Interviewer: What is the target, and where does the binder sit on it?

Designer: It is a bacterial Roadblock/LAMTOR2 domain-containing protein, possibly just one domain of it. The site combines helices and loops, with hydrophobic side chains bordered by charged ones. A 91-residue minibinder meets it with strands and loops. All structures and binding outcomes here are computed, not measured.

Interviewer: The target sequence is: MEQLQERLNDAIGRVMGAVAAGVVGIDGIPVAEFKKEEAELDLSIAEAELASIVAEARRLALDAKGGDFEEVFVRAKELTLVARMVNADYFVFILLGGELQNLGLARFELKKLSQDVNSLLS

The starting binder is: GRTVEIYEDEDDNTFAVVISDDNNTALASIQGKAKDKKEREEAKKILKEVLEELEEGKISKKEAKEKAEKKLSKYPDVKLKPYFSEKYKDQ

Here is the predicted structure of the unmutated complex.
């Protein structure tokens, strides 16, 4: 648990623009989370909504015969969301806001984070 | 082995240069906005130079950050922020 939060914090520190992040069960319940104090985000609502998005993306991947769902990106006018599966039970996400929203770097850090979290949970 | 990667995002003109180890763990990076390739390549060059000095023990992590920030200050229109891994000593 403490190590999960530490790895999450380390990943966030390497990505400028990260306003929220988390290690979240597929039921929408976080085991580690971060939100910038000044962010106007209700983190628990966002995590529940993201779990719903992940569930639908997993269903689509299965129905389309694409295999296991791996990651989803949402680019909106003011923010970028990246989410990636850890294993069958957990996913990780980073939400970017502000002027520095580099999708590629966020994906790089989330891929590494997912591997680290998977190792810590096994 | 070391890997150097540049991530350019044309939608909001951001970039990141990352130097990572064999486990894809970031050792050092620079993030910011740059309007042209010259500034991105200079950021990459600065990061490689400073990281080499840090790895050779010639400077501390604190000195590496200060040196990178000083060299990057030549690009005032670009918000560039250096990062160096916590594995390196501060002093």
């Amino acid at each position: 648990m403490e190590q999960l939060q530490e790895r999450l914090n380390d990943a966030i520190g390497r990505v400028m623009g990260a306003v929220a992040a988390g290690v979240v069960g597929i039921d929408g319940i976080p085991v580690a989370e971060f939100k910038k104090e000044e962010a106007e985000l209700d983190l628990s609502i966002a995590e529940a909504e993201l779990a719903s998005i992940v569930a639908e993306a997993r269903r689509l991947a299965l129905d389309a015969k694409g295999g296991d769902f791996e990651e989803v990106f949402v680019r909106a006018k003011e923010l970028t969301l990246v989410a990636r599966m850890v294993n069958a039970d957990y996913f990780v996400f980073i939400l970017l806001g502000g002027e520095l929203q580099n999708l590629g770097l966020a994906r790089f850090e989330l891929k590494k984070l997912s591997q680290d979290v998977n190792s810590l949970l096994s | 082995g070391r890997t150097v990667e540049i991530y350019e995002d044309e939608d909001d003109n951001t970039f990141a240069v990352v130097i990572s180890d064999d486990n894809n763990t970031a050792l050092a990076s620079i993030q910011g906005k740059a309007k042209d390739k010259k500034e991105r390549e200079e950021a990459k060059k600065i990061l490689k130079e400073v990281l080499e000095e840090l790895e050779e023990g010639k400077i501390s992590k604190k000195e590496a950050k200060e040196k990178a920030e000083k060299k990057l200050s030549k690009y005032p229109d670009v918000k560039l922020k250096p990062y160096f891994s916590e594995k390196y000593k501060d002093q």

The first step makes E8N and N23D in the binder. What happens?

Designer: The design is predicted to bind more tightly. Binder Asp23 keeps the backbone hydrogen bond to target Lys112 and adds a salt bridge to it. Asn8 grazes target Asn102, where Glu8 had no steady partner. Elsewhere, binder Thr14 gains a backbone hydrogen bond to Asn102, and Asp11 loses its salt bridge to target Arg75. The new charge pair may help, but neither substitution is isolated. Both enter the template, the best design so far, on which each step builds.

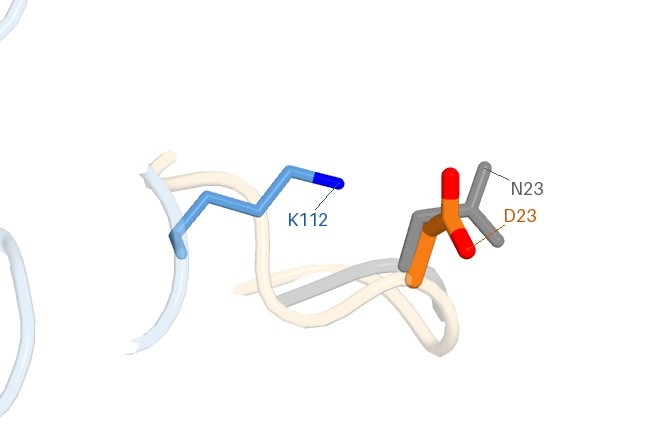
N23D beside target Lys112, with the old side chain gray, the new one orange and the target blue. These views use one predicted model apiece and draw its polar contacts as dashes; a bond that most other predictions lack is treated as absent in the text.

Interviewer: What about G32V with K81I?

Designer: Predicted binding is far worse, with no reliable placement of the binder. Its Gly32 lay just against target Leu100, and Lys81 rested on target Met16. Branched side chains may fit poorly at either spot. The template stays.

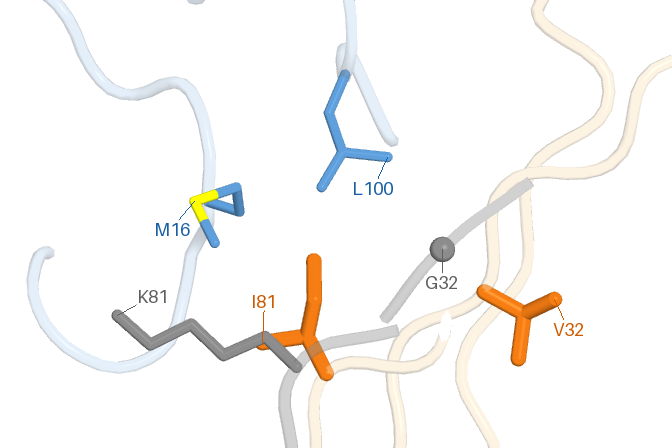
K81I and G32V with target Met16 and Leu100.

Interviewer: And N24Y with Y83F?

Designer: The modelled interface deteriorates sharply, leaving no trustworthy new contacts to inspect. Binder Asn24 skimmed target Phe108 and Lys112, while Tyr83 lay against target Arg14. Either the added ring or the lost hydroxyl could be responsible, and both substitutions are dropped.

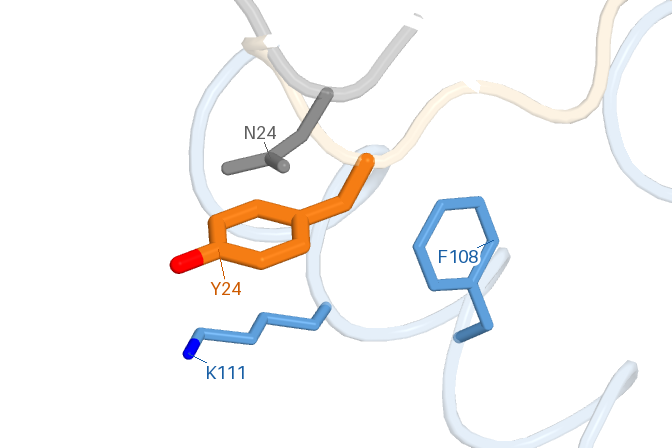
N24Y with target Phe108 and Lys111.

Interviewer: How do Y7F and Q31F fare?

Designer: They are predicted to destabilize the complex greatly, and its arrangement becomes uncertain. Binder Tyr7 lay against target Gly104 and Phe108 and bonded to Asn102 through its backbone, all of which phenylalanine could do. Binder Gln31, however, hydrogen-bonded to the backbone of target Arg14 and Met16, which a phenyl ring cannot. That makes Q31F the likelier culprit, though only by inference.

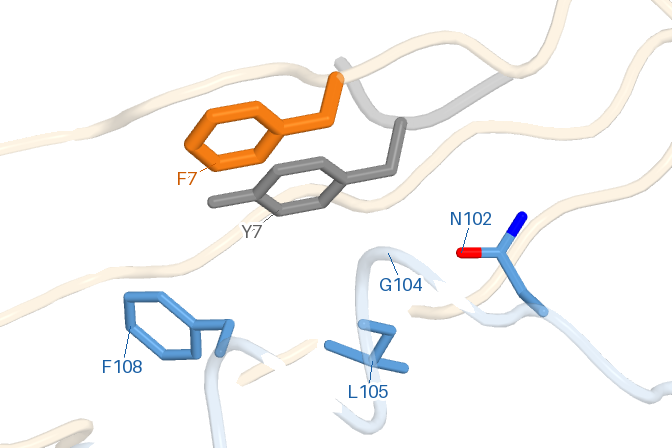
Y7F laid onto the earlier design's pose, with target Asn102, Gly104, Leu105 and Phe108.

Interviewer: What do D9N and K81L do?

Designer: This variant is far inferior by the score and has no dependable docking. Neutralizing binder Asp9 removes its salt bridge to target Arg75, a plausible cost. But Lys81, beside target Met16, is replaced in the second step too, so its loss may matter as well.

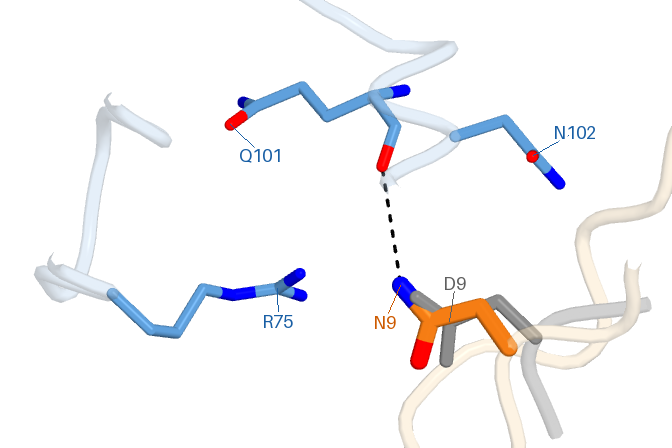
D9N with target Arg75, Gln101 and Asn102.

Interviewer: And T14S with D23W?

Designer: The design is predicted to bind much more weakly, in no settled position. Binder Thr14 touched target Leu100 and hydrogen-bonded to Asn102; serine keeps the hydroxyl but loses the methyl. Tryptophan trades Asp23's charge pairing with target Lys112 for bulk. The effects cannot be separated.

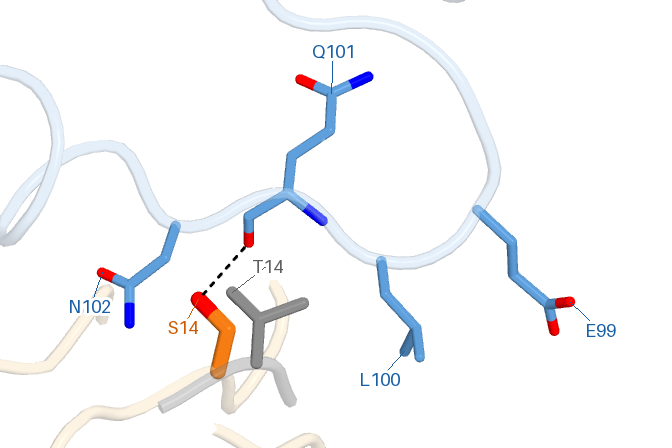
T14S with target Glu99, Leu100, Gln101 and Asn102.

Interviewer: What about V18Y alone?

Designer: The modelled interface deteriorates severely, and no convincing complex emerges. Binder Val18 sat against target Phe108. A strand residue facing a helix often has little spare room, so tyrosine is probably too large.

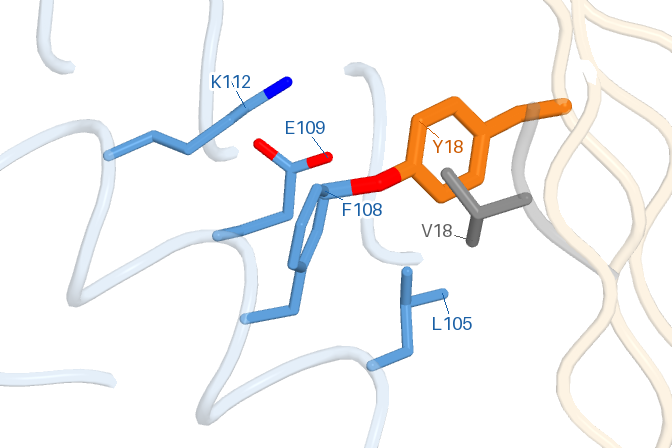
V18Y with target Leu105, Phe108, Glu109 and Lys112.

Interviewer: How about D23N with K33E?

Designer: Binding is predicted to be far worse, with the binder's placement unresolved. Its Asp23 paired with target Lys112, while Lys33 paired with target Glu99 and touched Leu100. The substitutions remove both charge pairings, and Glu33 may also repel Glu99.

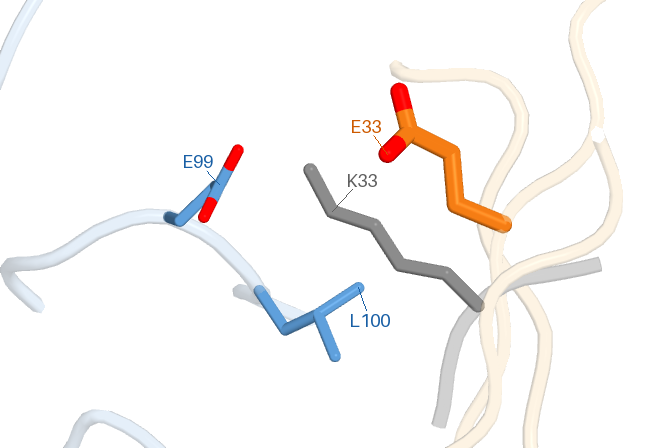
K33E with target Glu99 and Leu100.

Interviewer: What does N24Y do by itself?

Designer: It is predicted to destabilize the complex greatly, again without a credible docking. It therefore suffices to explain the third step, leaving Y83F unjudged. Binder Asn24's faint contacts with target Phe108 and Lys112 don't explain so large a loss; perhaps the loop's shape depends on asparagine.

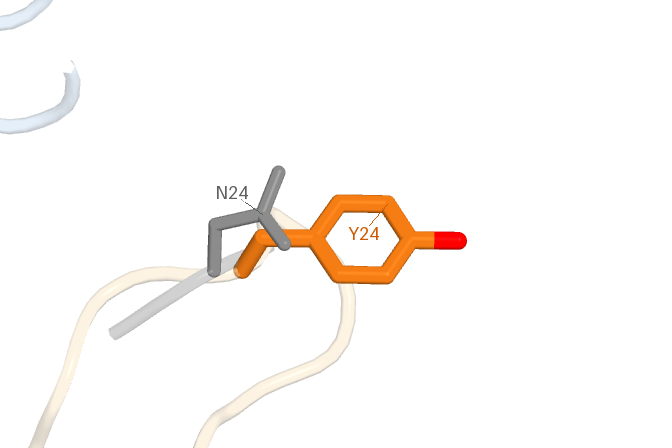
N24Y laid onto the earlier design's pose, with no target residue close enough to draw.

Interviewer: And A16V with K33R?

Designer: The pair is far inferior by the score, and its contacts cannot be trusted. Binder Ala16 fitted against target Leu105, and Lys33 against target Glu99 and Leu100. Both replacements keep the chemical character but add bulk, which suggests crowding at one or both. The template is still the design from the first step.

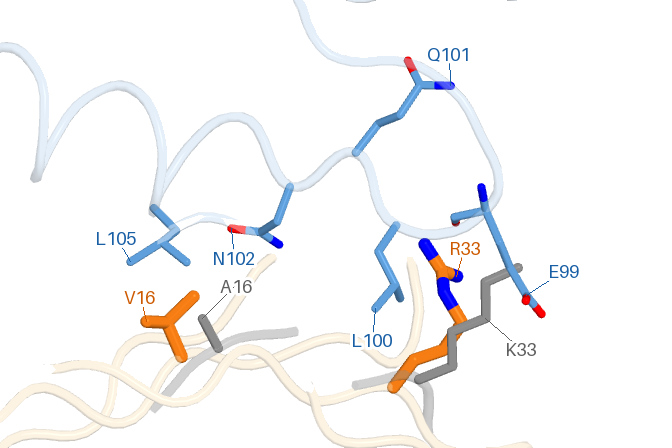
A16V and K33R laid onto the earlier design's pose, with target Glu99, Leu100 and Leu105.

Interviewer: What about D12Y?

Designer: The design is predicted to bind far more tightly. Binder Asp12, in a loop, only brushed target Gln101. Tyr12 lies against target Arg75, Glu99 and Gln101, and hydrogen-bonds to Gln101 and the backbone of Lys77. Tyrosine seems to suit this polar patch because its ring can rest on long side chains while its hydroxyl finds a partner.

Nearby, binder Asp9 gains contact with target Asn102 and a hydrogen bond to the Leu103 backbone, and Asp11 meets target Arg75. Binder Thr14 loses its hydrogen bonding to Asn102, and Lys33 its packing against Glu99. Tyr12 joins the template.

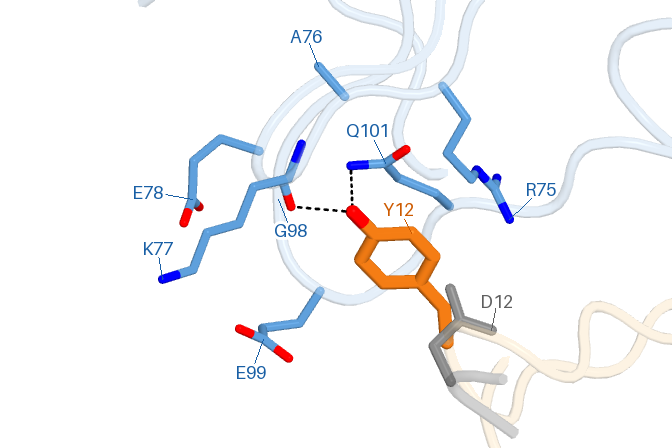
D12Y with target Arg75, Lys77, Glu99, Gln101 and their neighbors.

Interviewer: How do F15A and D23A fare?

Designer: The variant is predicted to bind worse. Binder position 15 only grazes target Asn102 with either side chain. Asp23, which in this template has its backbone hydrogen bond to target Lys112 but no salt bridge, gives way to an alanine that merely skims Lys112 and Gln115. That lost bond may matter, or Phe15 may support the binder's fold. Neither substitution is kept.

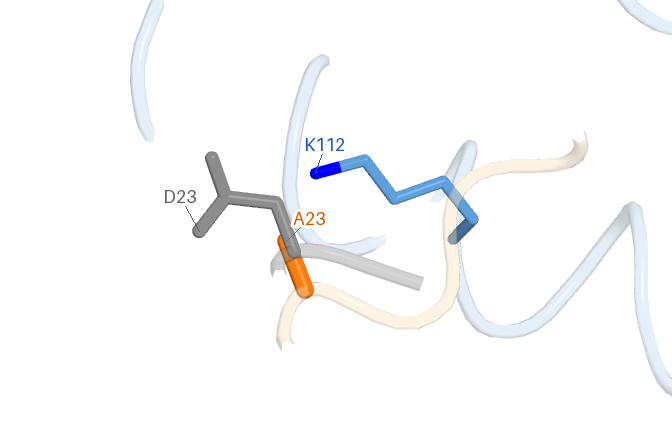
D23A with target Lys112.

Interviewer: And Y12E with Q31E?

Designer: The modelled interface deteriorates drastically, and no clear arrangement remains. Binder Glu12 gives up the ring and would bring negative charge near target Glu99. Glu31 lacks the amide that can donate hydrogen bonds to the backbone of target Arg14 and Met16. Either could account for the result, and the template stands.

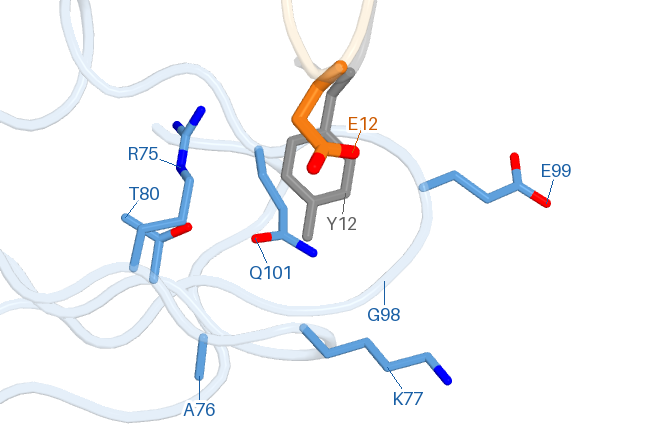
Y12E with target Arg75, Lys77, Glu99, Gln101 and their neighbors.

Interviewer: What does I30L do?

Designer: Predicted binding is about the same. Neither side chain steadily touches the target, so a conservative swap plausibly matters little. Binder Asn8 gains a backbone-to-backbone hydrogen bond with target Gly104, and Asp9 meets target Gln101 and Leu103, without evident benefit. Ile30 stays.

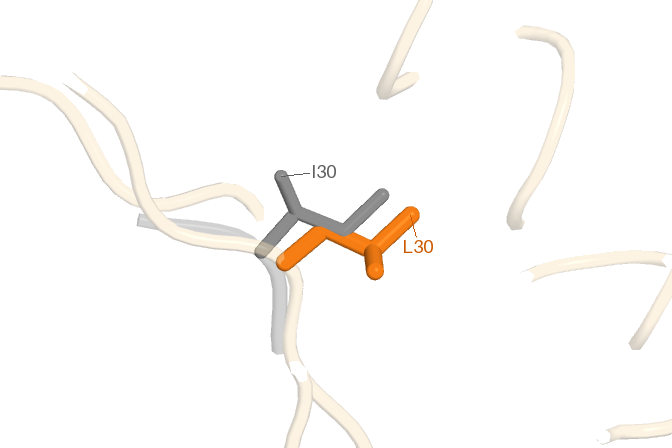
I30L, with no target residue close enough to draw.

Interviewer: What about Y7K?

Designer: It is roughly level by the score. Like tyrosine, binder Lys7 bonds through its backbone to target Asn102 and lies along Gly104, Leu105 and Phe108, so its hydrocarbon stem apparently stands in for the ring. The same extra Asn8 and Asp9 contacts appear. The template keeps Tyr7.

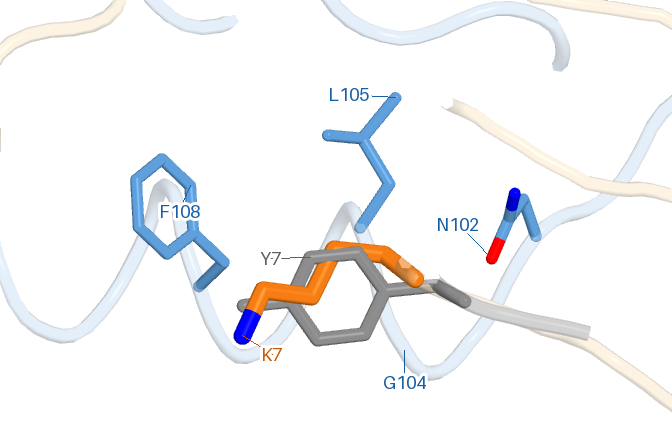
Y7K with target Asn102, Gly104, Leu105 and Phe108.

Interviewer: And Y83I?

Designer: The predicted stability of the complex is essentially unchanged. Isoleucine rests against target Arg14 as tyrosine did, suggesting the ring is dispensable. The Asn8 and Asp9 gains recur, while binder Val18 loses touch with target Phe108 and Thr25 loses its hydrogen bond to target Lys112. The substitution is not adopted.

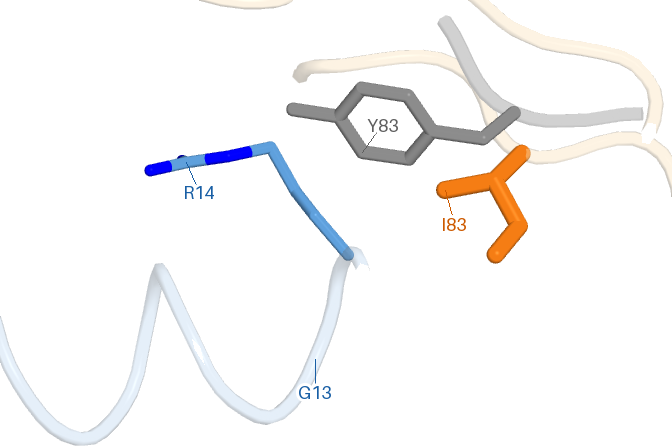
Y83I with target Gly13 and Arg14.

Interviewer: How about A34I with E55K?

Designer: The design is predicted to bind better, and both enter the template. Neither binder position, 34 in a loop or 55 in a helix, has steady target contact before or after. The Asn8 and Asp9 gains appear again, but they also accompany the neutral steps, so the contacts don't explain this result. An effect on the binder's own structure is possible, from either substitution.

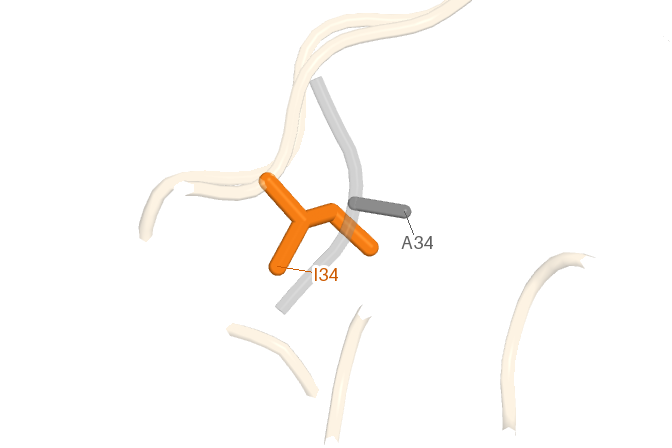
A34I, with no target residue close enough to draw.

Interviewer: Which design is best overall?

Designer: The one carrying E8N, D12Y, N23D, A34I and E55K. It is predicted to bind far better than the start, with a confidently modelled interface.

Its sequence is: GRTVEIYNDEDYNTFAVVISDDDNTALASIQGKIKDKKEREEAKKILKEVLEELKEGKISKKEAKEKAEKKLSKYPDVKLKPYFSEKYKDQ

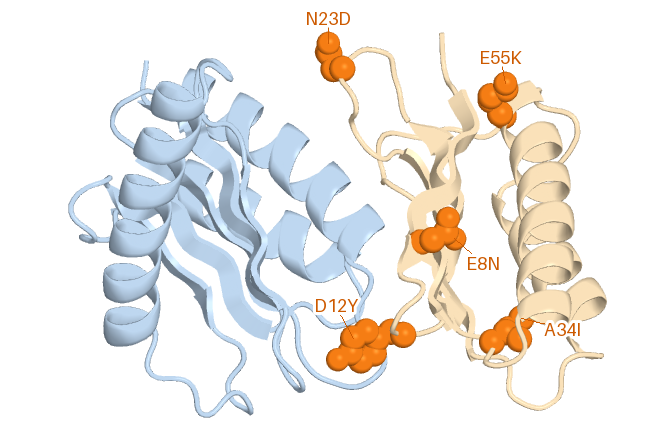
The whole final complex, with the target pale blue, the binder pale orange and side chains that differ from the start as orange spheres.

Interviewer: What does this target want from a binder?

Designer: The predictions favor compact strand residues against its hydrophobic patch: binder Thr14 at target Leu100, Ala16 at Leu105, and Val18 and Ser20 at Phe108. The clearest gain is a loop tyrosine at binder position 12, reaching target Arg75, Lys77, Glu99 and Gln101.

Around these, they favor keeping binder Asp9 and Asp11 by target Arg75, Asp23 by Lys112, Gln31 bonding to the backbone of Arg14 and Met16, and Lys33 and Lys81 by Glu99 and Met16 respectively. That advice rests on contacts and paired substitutions, so it is less certain. Binder positions 7 and 83 each tolerate a nonaromatic replacement that preserves their packing.

The predictions argue most directly against tyrosine at binder positions 18 and 24. More tentatively, they discourage enlarging positions 16, 32 and 33, removing the amide at 31, or breaking the charge pairs around the patch.